# A Nanobody on a Bacterial SET Domain: Mutations at the Interface

The target was a SET domain-containing protein from bacteria.

Target sequence: MLKLASKVYLSSSKIPNSGRGVFAKENIKKGEIIEVAPILVLIYKDIVDTKWNLLFEYYFWMDDFIVLALGYGSLYNHSKNPNCKYKINREKKTITFTAIKDIKKDEEIVFNYKGTTNPKTPLWFER

Starting nanobody, numbered sequentially: QVQLVESGGGVVQTGDSLMLSCTVSGHIDEYYYLGWFRQTPRKQREFVAAIRPKDDIPIYGNSVKGRFTVSRDNAKNMVYLRMNSLKPEDTAVYFCAVLKLGAGLRYILENVEYWGQGTQVTVSS

The two are predicted to dock like this:
Amino acid sequence: MLKLASKVYLSSSKIPNSGRGVFAKENIKKGEIIEVAPILVLIYKDIVDTKWNLLFEYYFWMDDFIVLALGYGSLYNHSKNPNCKYKINREKKTITFTAIKDIKKDEEIVFNYKGTTNPKTPLWFER
Amino acid sequence: QVQLVESGGGVVQTGDSLMLSCTVSGHIDEYYYLGWFRQTPRKQREFVAAIRPKDDIPIYGNSVKGRFTVSRDNAKNMVYLRMNSLKPEDTAVYFCAVLKLGAGLRYILENVEYWGQGTQVTVSS
């Protein structure tokens, strides 16, 4: 089931060179689902041969497939100190964003782009 | 542990071609990318190109489209960057890198696990 991101808004990010970011409209509790958005599932071959465009900066590059997240999904910015995580469900074609700590009103919601889960490739050096 | 050693840099003229090589030591998971970044003194490192051992599918940065080619030699554990139609704007230190793609290429520098020492490419007018 999709879940609208009713507790967020877009504004200019305070993260350097990050453009717009997604911010909490009200307090969000740790463990709360922020958004369940639809995704477009794409294959590498269809994308990597195309002329470069802005979408390359917003795709989720999974091991075996590429995702374009709808809703606010592709607009969340990166941080090494995230307050949010995401999980992709390929069968249901959704992405779920979940708070991993309490997020205060007007705080930017961010996740770690490097920390993307990859079920086929364990990161043995990431302890 | 992974080690990366670049070679092939040098001084060339506008319009020339040059090939950079990177010897990769150690084991790299098949879903990791082998690639190239470059840096000029006033800017952060810029993504140039990368290729994945699993399927040899390349990805290119916008600034090098159609001019540069990334490739691998599976037997020698090497990655190459062929640079054609070089411009003065291509003058930079070029770094070999091992990275894993994730959410968005905007923050691709955060995905780099290992860096080489870099090799200088200078393109004279």

Everything said here about binding, structures and outcomes alike, was computed by structure prediction and not measured.

## 1. Y to D at position 31

The first mutation fell in CDR1 of the starting nanobody, the first parent sequence. There Y31 packed against the target's D63 and hydrogen-bonded to its D64. Carrying D31, the complex with the target was predicted to be less stable than the parent, which was kept. The mutant was not placed reliably, so its contacts cannot be read. A likely reason is charge: D31 would set a third acid beside two target acids.

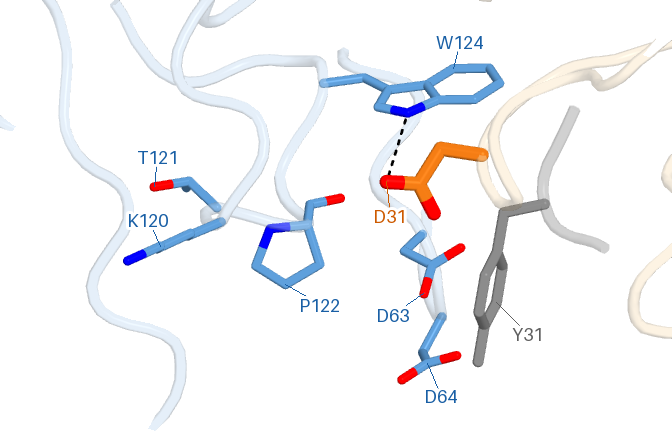
Close-up of Y to D at position 31, with the old side chain gray, the new one orange and the target's residues, including D63 and D64, blue. These views use one predicted model apiece and draw its polar contacts as dashes; some don't hold up in repeat predictions, and the text doesn't count them.

## 2. G to E at position 102

G102, in CDR3, paired with the target's W61 backbone to backbone. It seems that E102, when placed in the parent sequence, was inconsequential for predicted binding, and G102 stayed. The backbone pairing survived, which probably explains the tolerance, since it does not depend on the side chain. Elsewhere the binder's Y33 gained a hydrogen bond to the target's Y44, while A103 lost its packing on F60 and F111.

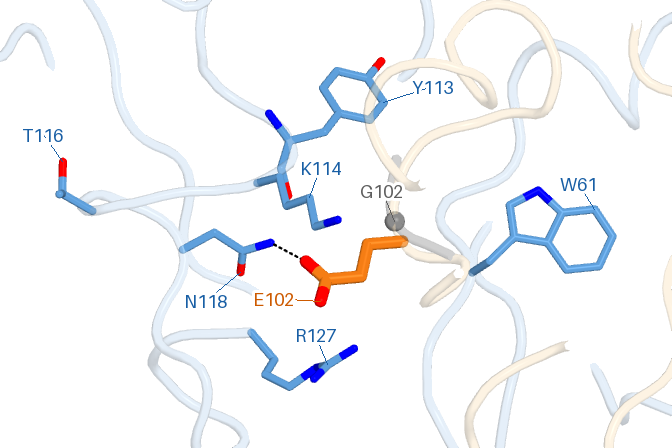
Close-up of G to E at position 102, with the target's W61, Y113 and K114 among the residues drawn.

## 3. K to R at position 100 and L to F at position 105

Two CDR3 mutations came together. K100 formed a salt bridge with the target's D63, and L105 packed on its F56 and W61. The pair appeared to improve predicted binding to the target, and both were carried forward. R100 kept the salt bridge. F105 reached W52 and E57 as well as F56 and W61, and gained a backbone pairing with F56. The broader aromatic surface may have helped, but this mutant could not divide the credit between the two.

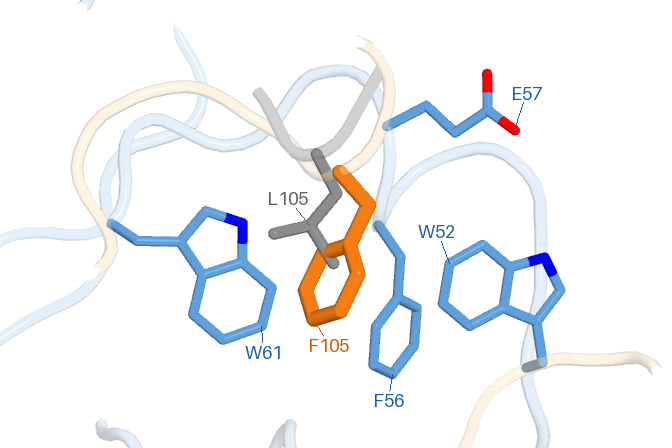
Close-up of L to F at position 105, with the target's W52, F56, E57 and W61.

## 4. R to Y at position 52

In CDR2, R52 packed on the target's Y44 while its side chain hydrogen-bonded to the backbone of D63. Introduce Y52 and what you got was a large predicted decline in binding, so R52 was retained. No dependable placement emerged, and the new contacts are unknown. Tyrosine lacks arginine's positive charge, a plausible handicap near the acidic D63 and D64.

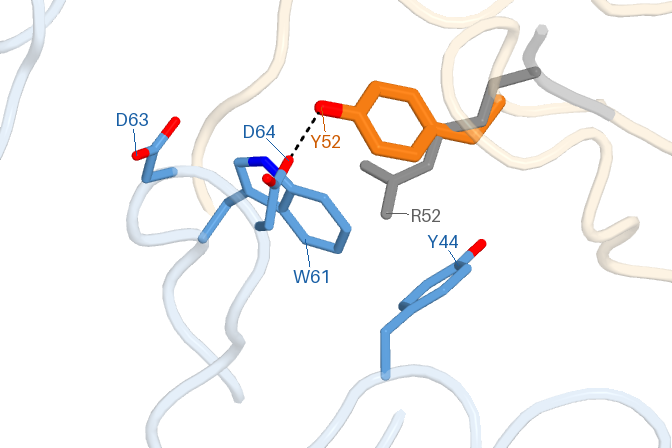
Close-up of R to Y at position 52, with the target's Y44, W61, D63 and D64.

## 5. F to H at position 105

This mutation returned to F105, which lay against the target's W52, F56, E57 and W61 and paired with the backbone of F56. Carrying H105, the complex was predicted to be far less stable than the parent sequence, and F105 stayed. The model gave no trustworthy position for the mutant. Histidine is smaller and more polar than phenylalanine, so it was probably a poorer match for this largely aromatic surface.

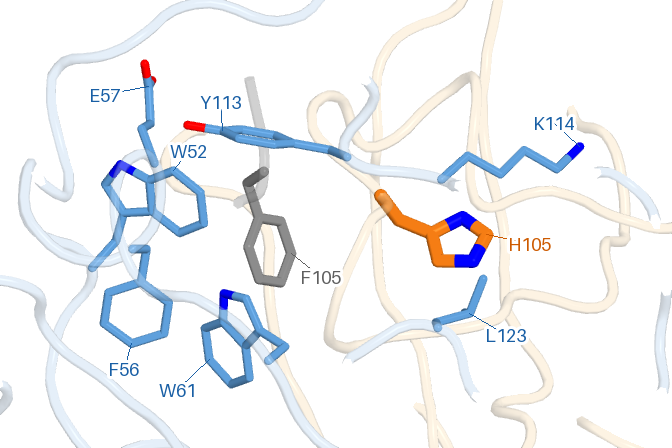
Close-up of F to H at position 105, the mutant laid onto the earlier design's pose, with the target's W52, F56, E57 and W61 among the residues drawn.

## 6. R to M at position 52

R52 was still packed on the target's Y44 and bonded to the backbone of D63. It seems that M52, when placed in the parent sequence, was strongly unfavorable to predicted binding; R52 remained. Again the interface could not be modelled with confidence. Methionine has length but neither the charge nor the hydrogen-bonding groups of arginine, which may account for the loss.

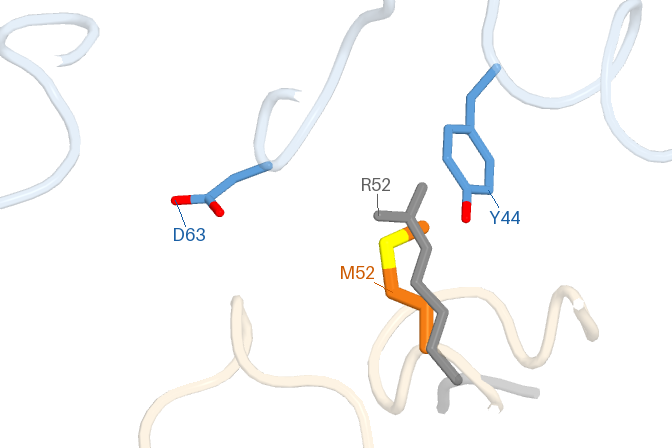
Close-up of R to M at position 52, with the target's Y44 and D63.

## 7. N to Q at position 111

Late in CDR3, N111 made only marginal contact with the target's K114. Q111 appeared to improve predicted binding to the target and was carried forward. The new side chain packed on Y113, perhaps because glutamine is one carbon longer. Nearby, the binder's E110 also packed on Y113 and bonded to it through its own backbone, but gave up its salt bridge with K80. R106 lost a hydrogen bond to Y113.

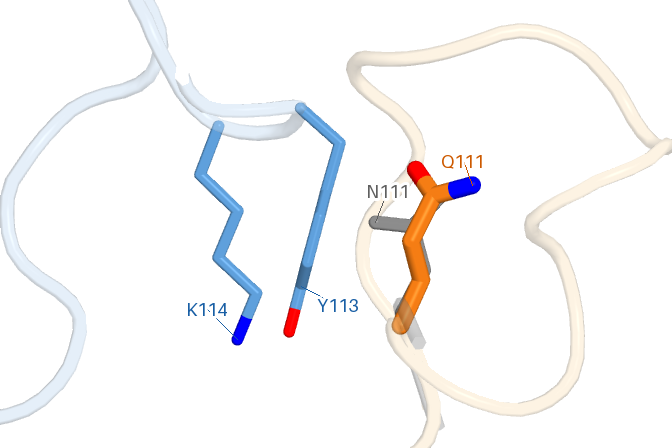
Close-up of N to Q at position 111, with the target's Y113 and K114.

## 8. Y to K at position 31

In the parent sequence, Y31 now packed on both D63 and D64 of the target and kept its hydrogen bond to D64. Introduce K31 and what you got was a predicted decline in binding, so Y31 stayed. K31 packed on D63 and formed a salt bridge with it, and the binder's K54 gained one with D64. These charge pairs evidently did not compensate in the prediction, perhaps because the aromatic ring was gone.

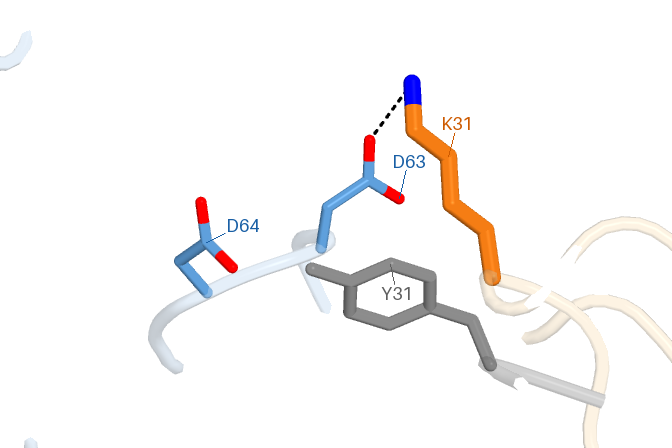
Close-up of Y to K at position 31, with the target's D63 and D64.

## 9. A to L at position 103

A103 packed on the target's H78 and Y113 and shared a backbone pairing with Y113. Carrying L103, the complex was predicted to be more stable than the parent sequence, and the mutation was kept. L103 packed on F60, H78, F111 and Y113, although the pairing with Y113 disappeared, as did E110's contacts with that residue. R106 gained a side-chain hydrogen bond to the backbone of E57. The larger greasy side chain probably covered more of the aromatic cluster.

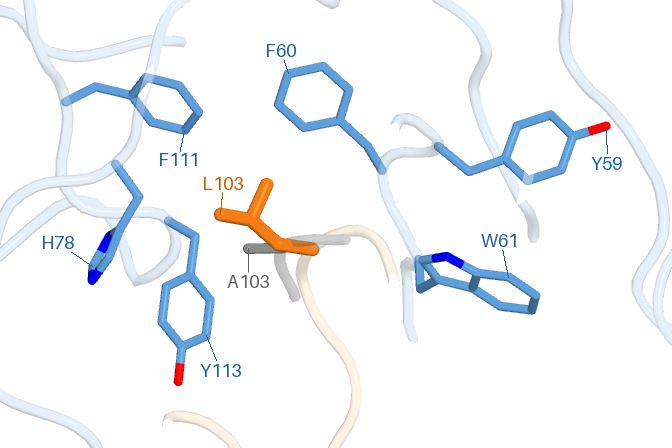
Close-up of A to L at position 103, with the target's F60, H78, F111 and Y113 among the residues drawn.

## 10. F to L at position 105

F105 packed on the target's W52, F56 and W61 and paired with the backbone of F56. It seems that L105, when placed in the parent sequence, was unfavorable to predicted binding, and F105 was retained. Every one of those contacts persisted. Away from the site, Y33 no longer packed on Y44, and K65 lost its bond to the backbone of D49. Loss of the aromatic ring is the likeliest cause, and the result suggests that F105 had contributed to the earlier paired gain.

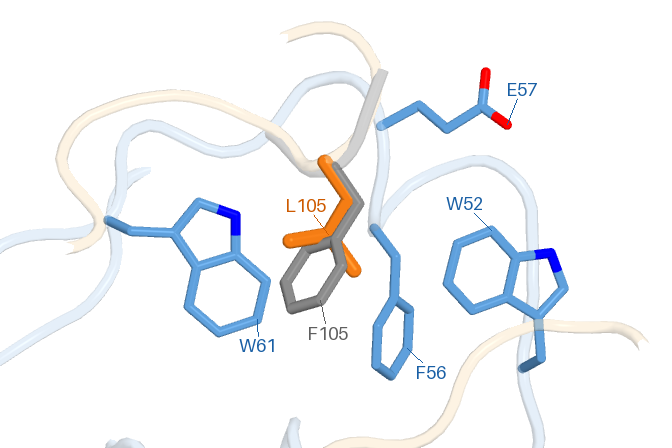
Close-up of F to L at position 105, with the target's W52, F56, E57 and W61.

## 11. G to N at position 102 and F to Y at position 105

G102 held its backbone pairing with the target's W61, and F105 its place against W52, F56 and W61. Together, the two mutations appeared to impair predicted binding severely, and neither was kept. N102 preserved the pairing and packed on Y113. Y105 kept its pairing with F56 but no longer packed on W52. Tyrosine's added hydroxyl may suit this surface poorly, though the mutant does not say which change did the harm.

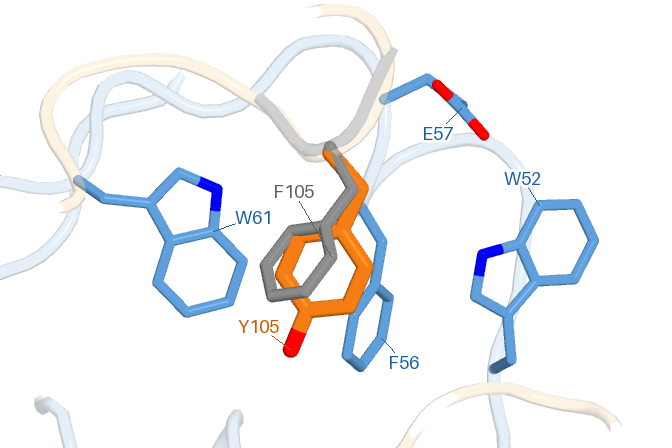
Close-up of F to Y at position 105, with the target's W52, F56, E57 and W61.

## 12. R to K at position 52 and L to R at position 101

R52 packed on the target's Y44 and bonded to the backbone of D63; L101 packed on W61. Introduce K52 with R101 and what you got was a large predicted decline in binding. Both were dropped. K52 kept the old contacts and added a salt bridge with D64. R101 left W61 for D63, while R100 lost its own salt bridge there and Y31 its hydrogen bond to D64. Trading a greasy contact for a redundant charge may have been costly, but the effects were not separated.

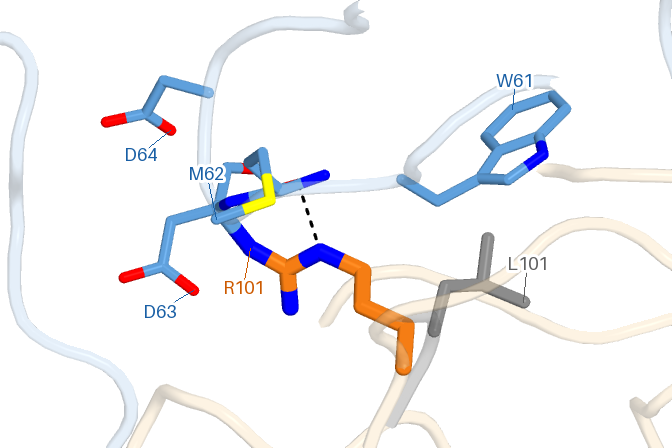
Close-up of L to R at position 101, with the target's W61, M62, D63 and D64.

## 13. L to F at position 101

L101 packed on the target's W61. Carrying F101, the complex was predicted to be less stable than the parent sequence, so L101 stayed. F101 still packed on W61, and Y33 and E110 each gained a hydrogen bond, to Y44 and Y113 respectively. The contacts therefore do not explain the drop; the bulkier ring may simply have fitted less well.

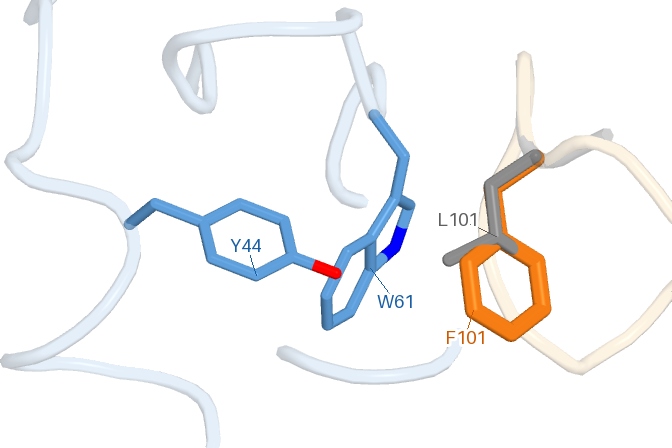
Close-up of L to F at position 101, with the target's Y44 and W61.

## 14. G to L at position 102 and F to Y at position 105

The same two residues were changed again, G102 paired with W61 of the target and F105 set against W52, F56 and W61. It seems that L102 and Y105, when placed together in the parent sequence, were unfavorable to predicted binding; neither was kept. L102 retained the pairing and packed on Y113, while Y105 again lost W52. The hydroxyl remains a possible culprit, but the two effects are still entangled.

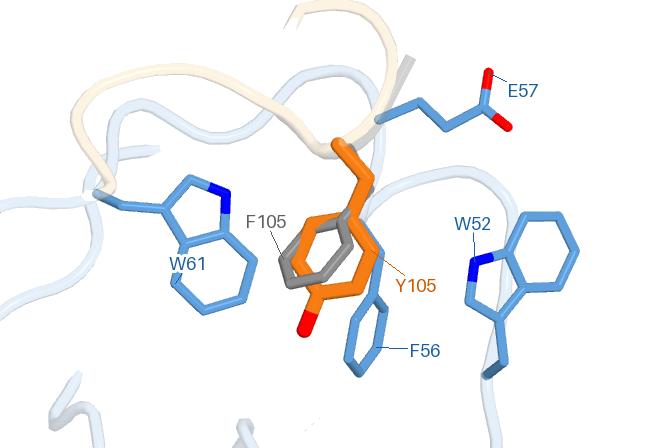
Close-up of F to Y at position 105, with the target's W52, F56, E57 and W61.

## 15. G to Q at position 102

Here G102, with its backbone pairing to the target's W61, was changed alone. Q102 appeared to have no effect on predicted binding to the target, and G102 was kept. The pairing held, Q102 packed on Y113, and E110 gained a backbone hydrogen bond to Y113. As with E102, an intact backbone contact probably made the side chain matter little.

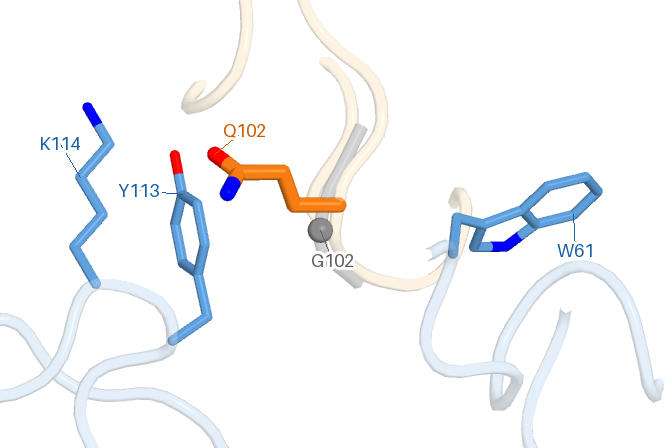
Close-up of G to Q at position 102, with the target's W61, Y113 and K114.

## 16. Y to H at position 107

Y107 hydrogen-bonded to the target's N77 and to the backbone of H78, and packed on H78. Introduce H107 and what you got was a predicted improvement in binding, so the mutation was carried forward. Both hydrogen bonds remained, and H107 packed on N77 as well as H78. Q44 gained a bond to N17, and E110 a salt bridge with K80. A smaller ring that is still aromatic and polar may suit this loop better.

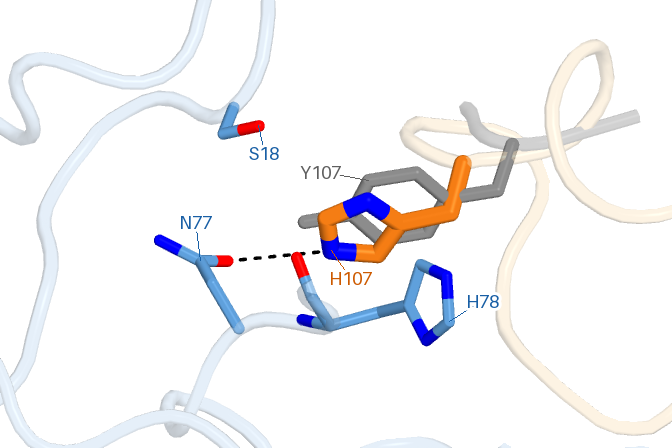
Close-up of Y to H at position 107, with the target's S18, N77 and H78.

## 17. E to D at position 110

E110 packed on the target's H78 and formed a salt bridge with K80. Carrying D110, the complex was predicted to be about as stable as the parent sequence, and E110 stayed. D110 still packed on H78 but lost the salt bridge, probably because its side chain is shorter. That bridge seems to have added little to the prediction.

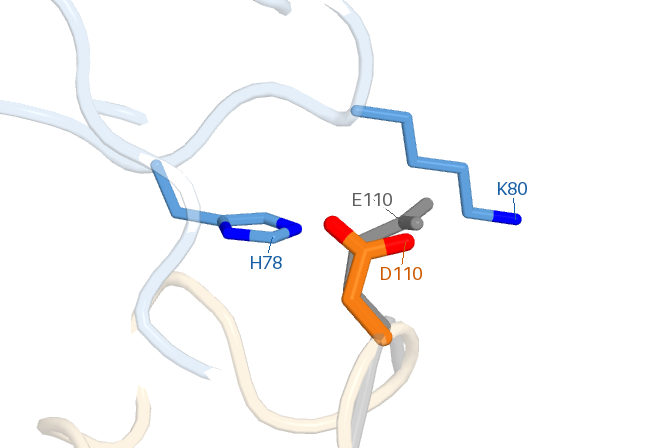
Close-up of E to D at position 110, with the target's H78 and K80.

## 18. Y to S at position 31

Y31 packed on D63 and D64 of the target and hydrogen-bonded to D64. It seems that S31, when placed in the parent sequence, was unfavorable to predicted binding, and Y31 was retained. S31 made no lasting contact with the target, and R100 lost its salt bridge with D63, although K54 gained one with D64. Serine is probably too small to replace the tyrosine.

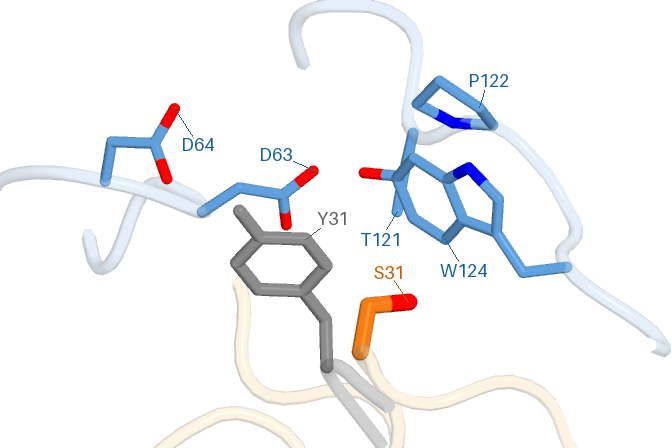
Close-up of Y to S at position 31, with the target's D63 and D64 among the residues drawn.

## The best design and what the target wants

The best design was the parent sequence left after Y107H, combining R100, L103, F105, H107 and Q111. It was predicted to bind far better than the starting nanobody, through a confidently modelled interface.

Best design: QVQLVESGGGVVQTGDSLMLSCTVSGHIDEYYYLGWFRQTPRKQREFVAAIRPKDDIPIYGNSVKGRFTVSRDNAKNMVYLRMNSLKPEDTAVYFCAVLRLGLGFRHILEQVEYWGQGTQVTVSS

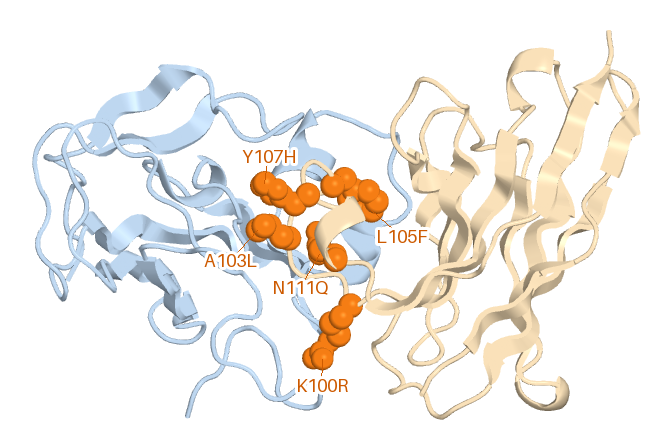
The whole final complex, with the target pale blue, the binder pale orange and the side chains that differ from the start shown as orange spheres.

The predictions favor a binder that covers the target's aromatic surface with CDR3 and meets its acidic edge with CDR1 and CDR2. At position 105 they favor phenylalanine against W52, F56 and W61: leucine and histidine alone were worse, and tyrosine was worse in company with changes at 102. At 103, leucine was preferred to alanine beside F60, F111 and Y113. At 101, leucine on W61 was preferred to phenylalanine; arginine fared badly there, but only alongside K52.

Near D63 and D64, the predictions favor tyrosine at 31, where an acid, a lysine and a serine all lost ground, and arginine at 52, where tyrosine and methionine were much worse. Lysine at 52 was never tested alone. A basic residue at 100 can pair with D63, though the preference for arginine over lysine was not isolated.

Around N77, H78 and Y113, histidine at 107 and glutamine at 111 were favored. Position 102 accepted glutamic acid or glutamine without gain, and 110 accepted aspartic acid, so neither side chain appears decisive. The things to avoid, on these predictions, are acid at 31, loss of arginine's charge at 52, and small or polar replacements for the phenylalanine at 105.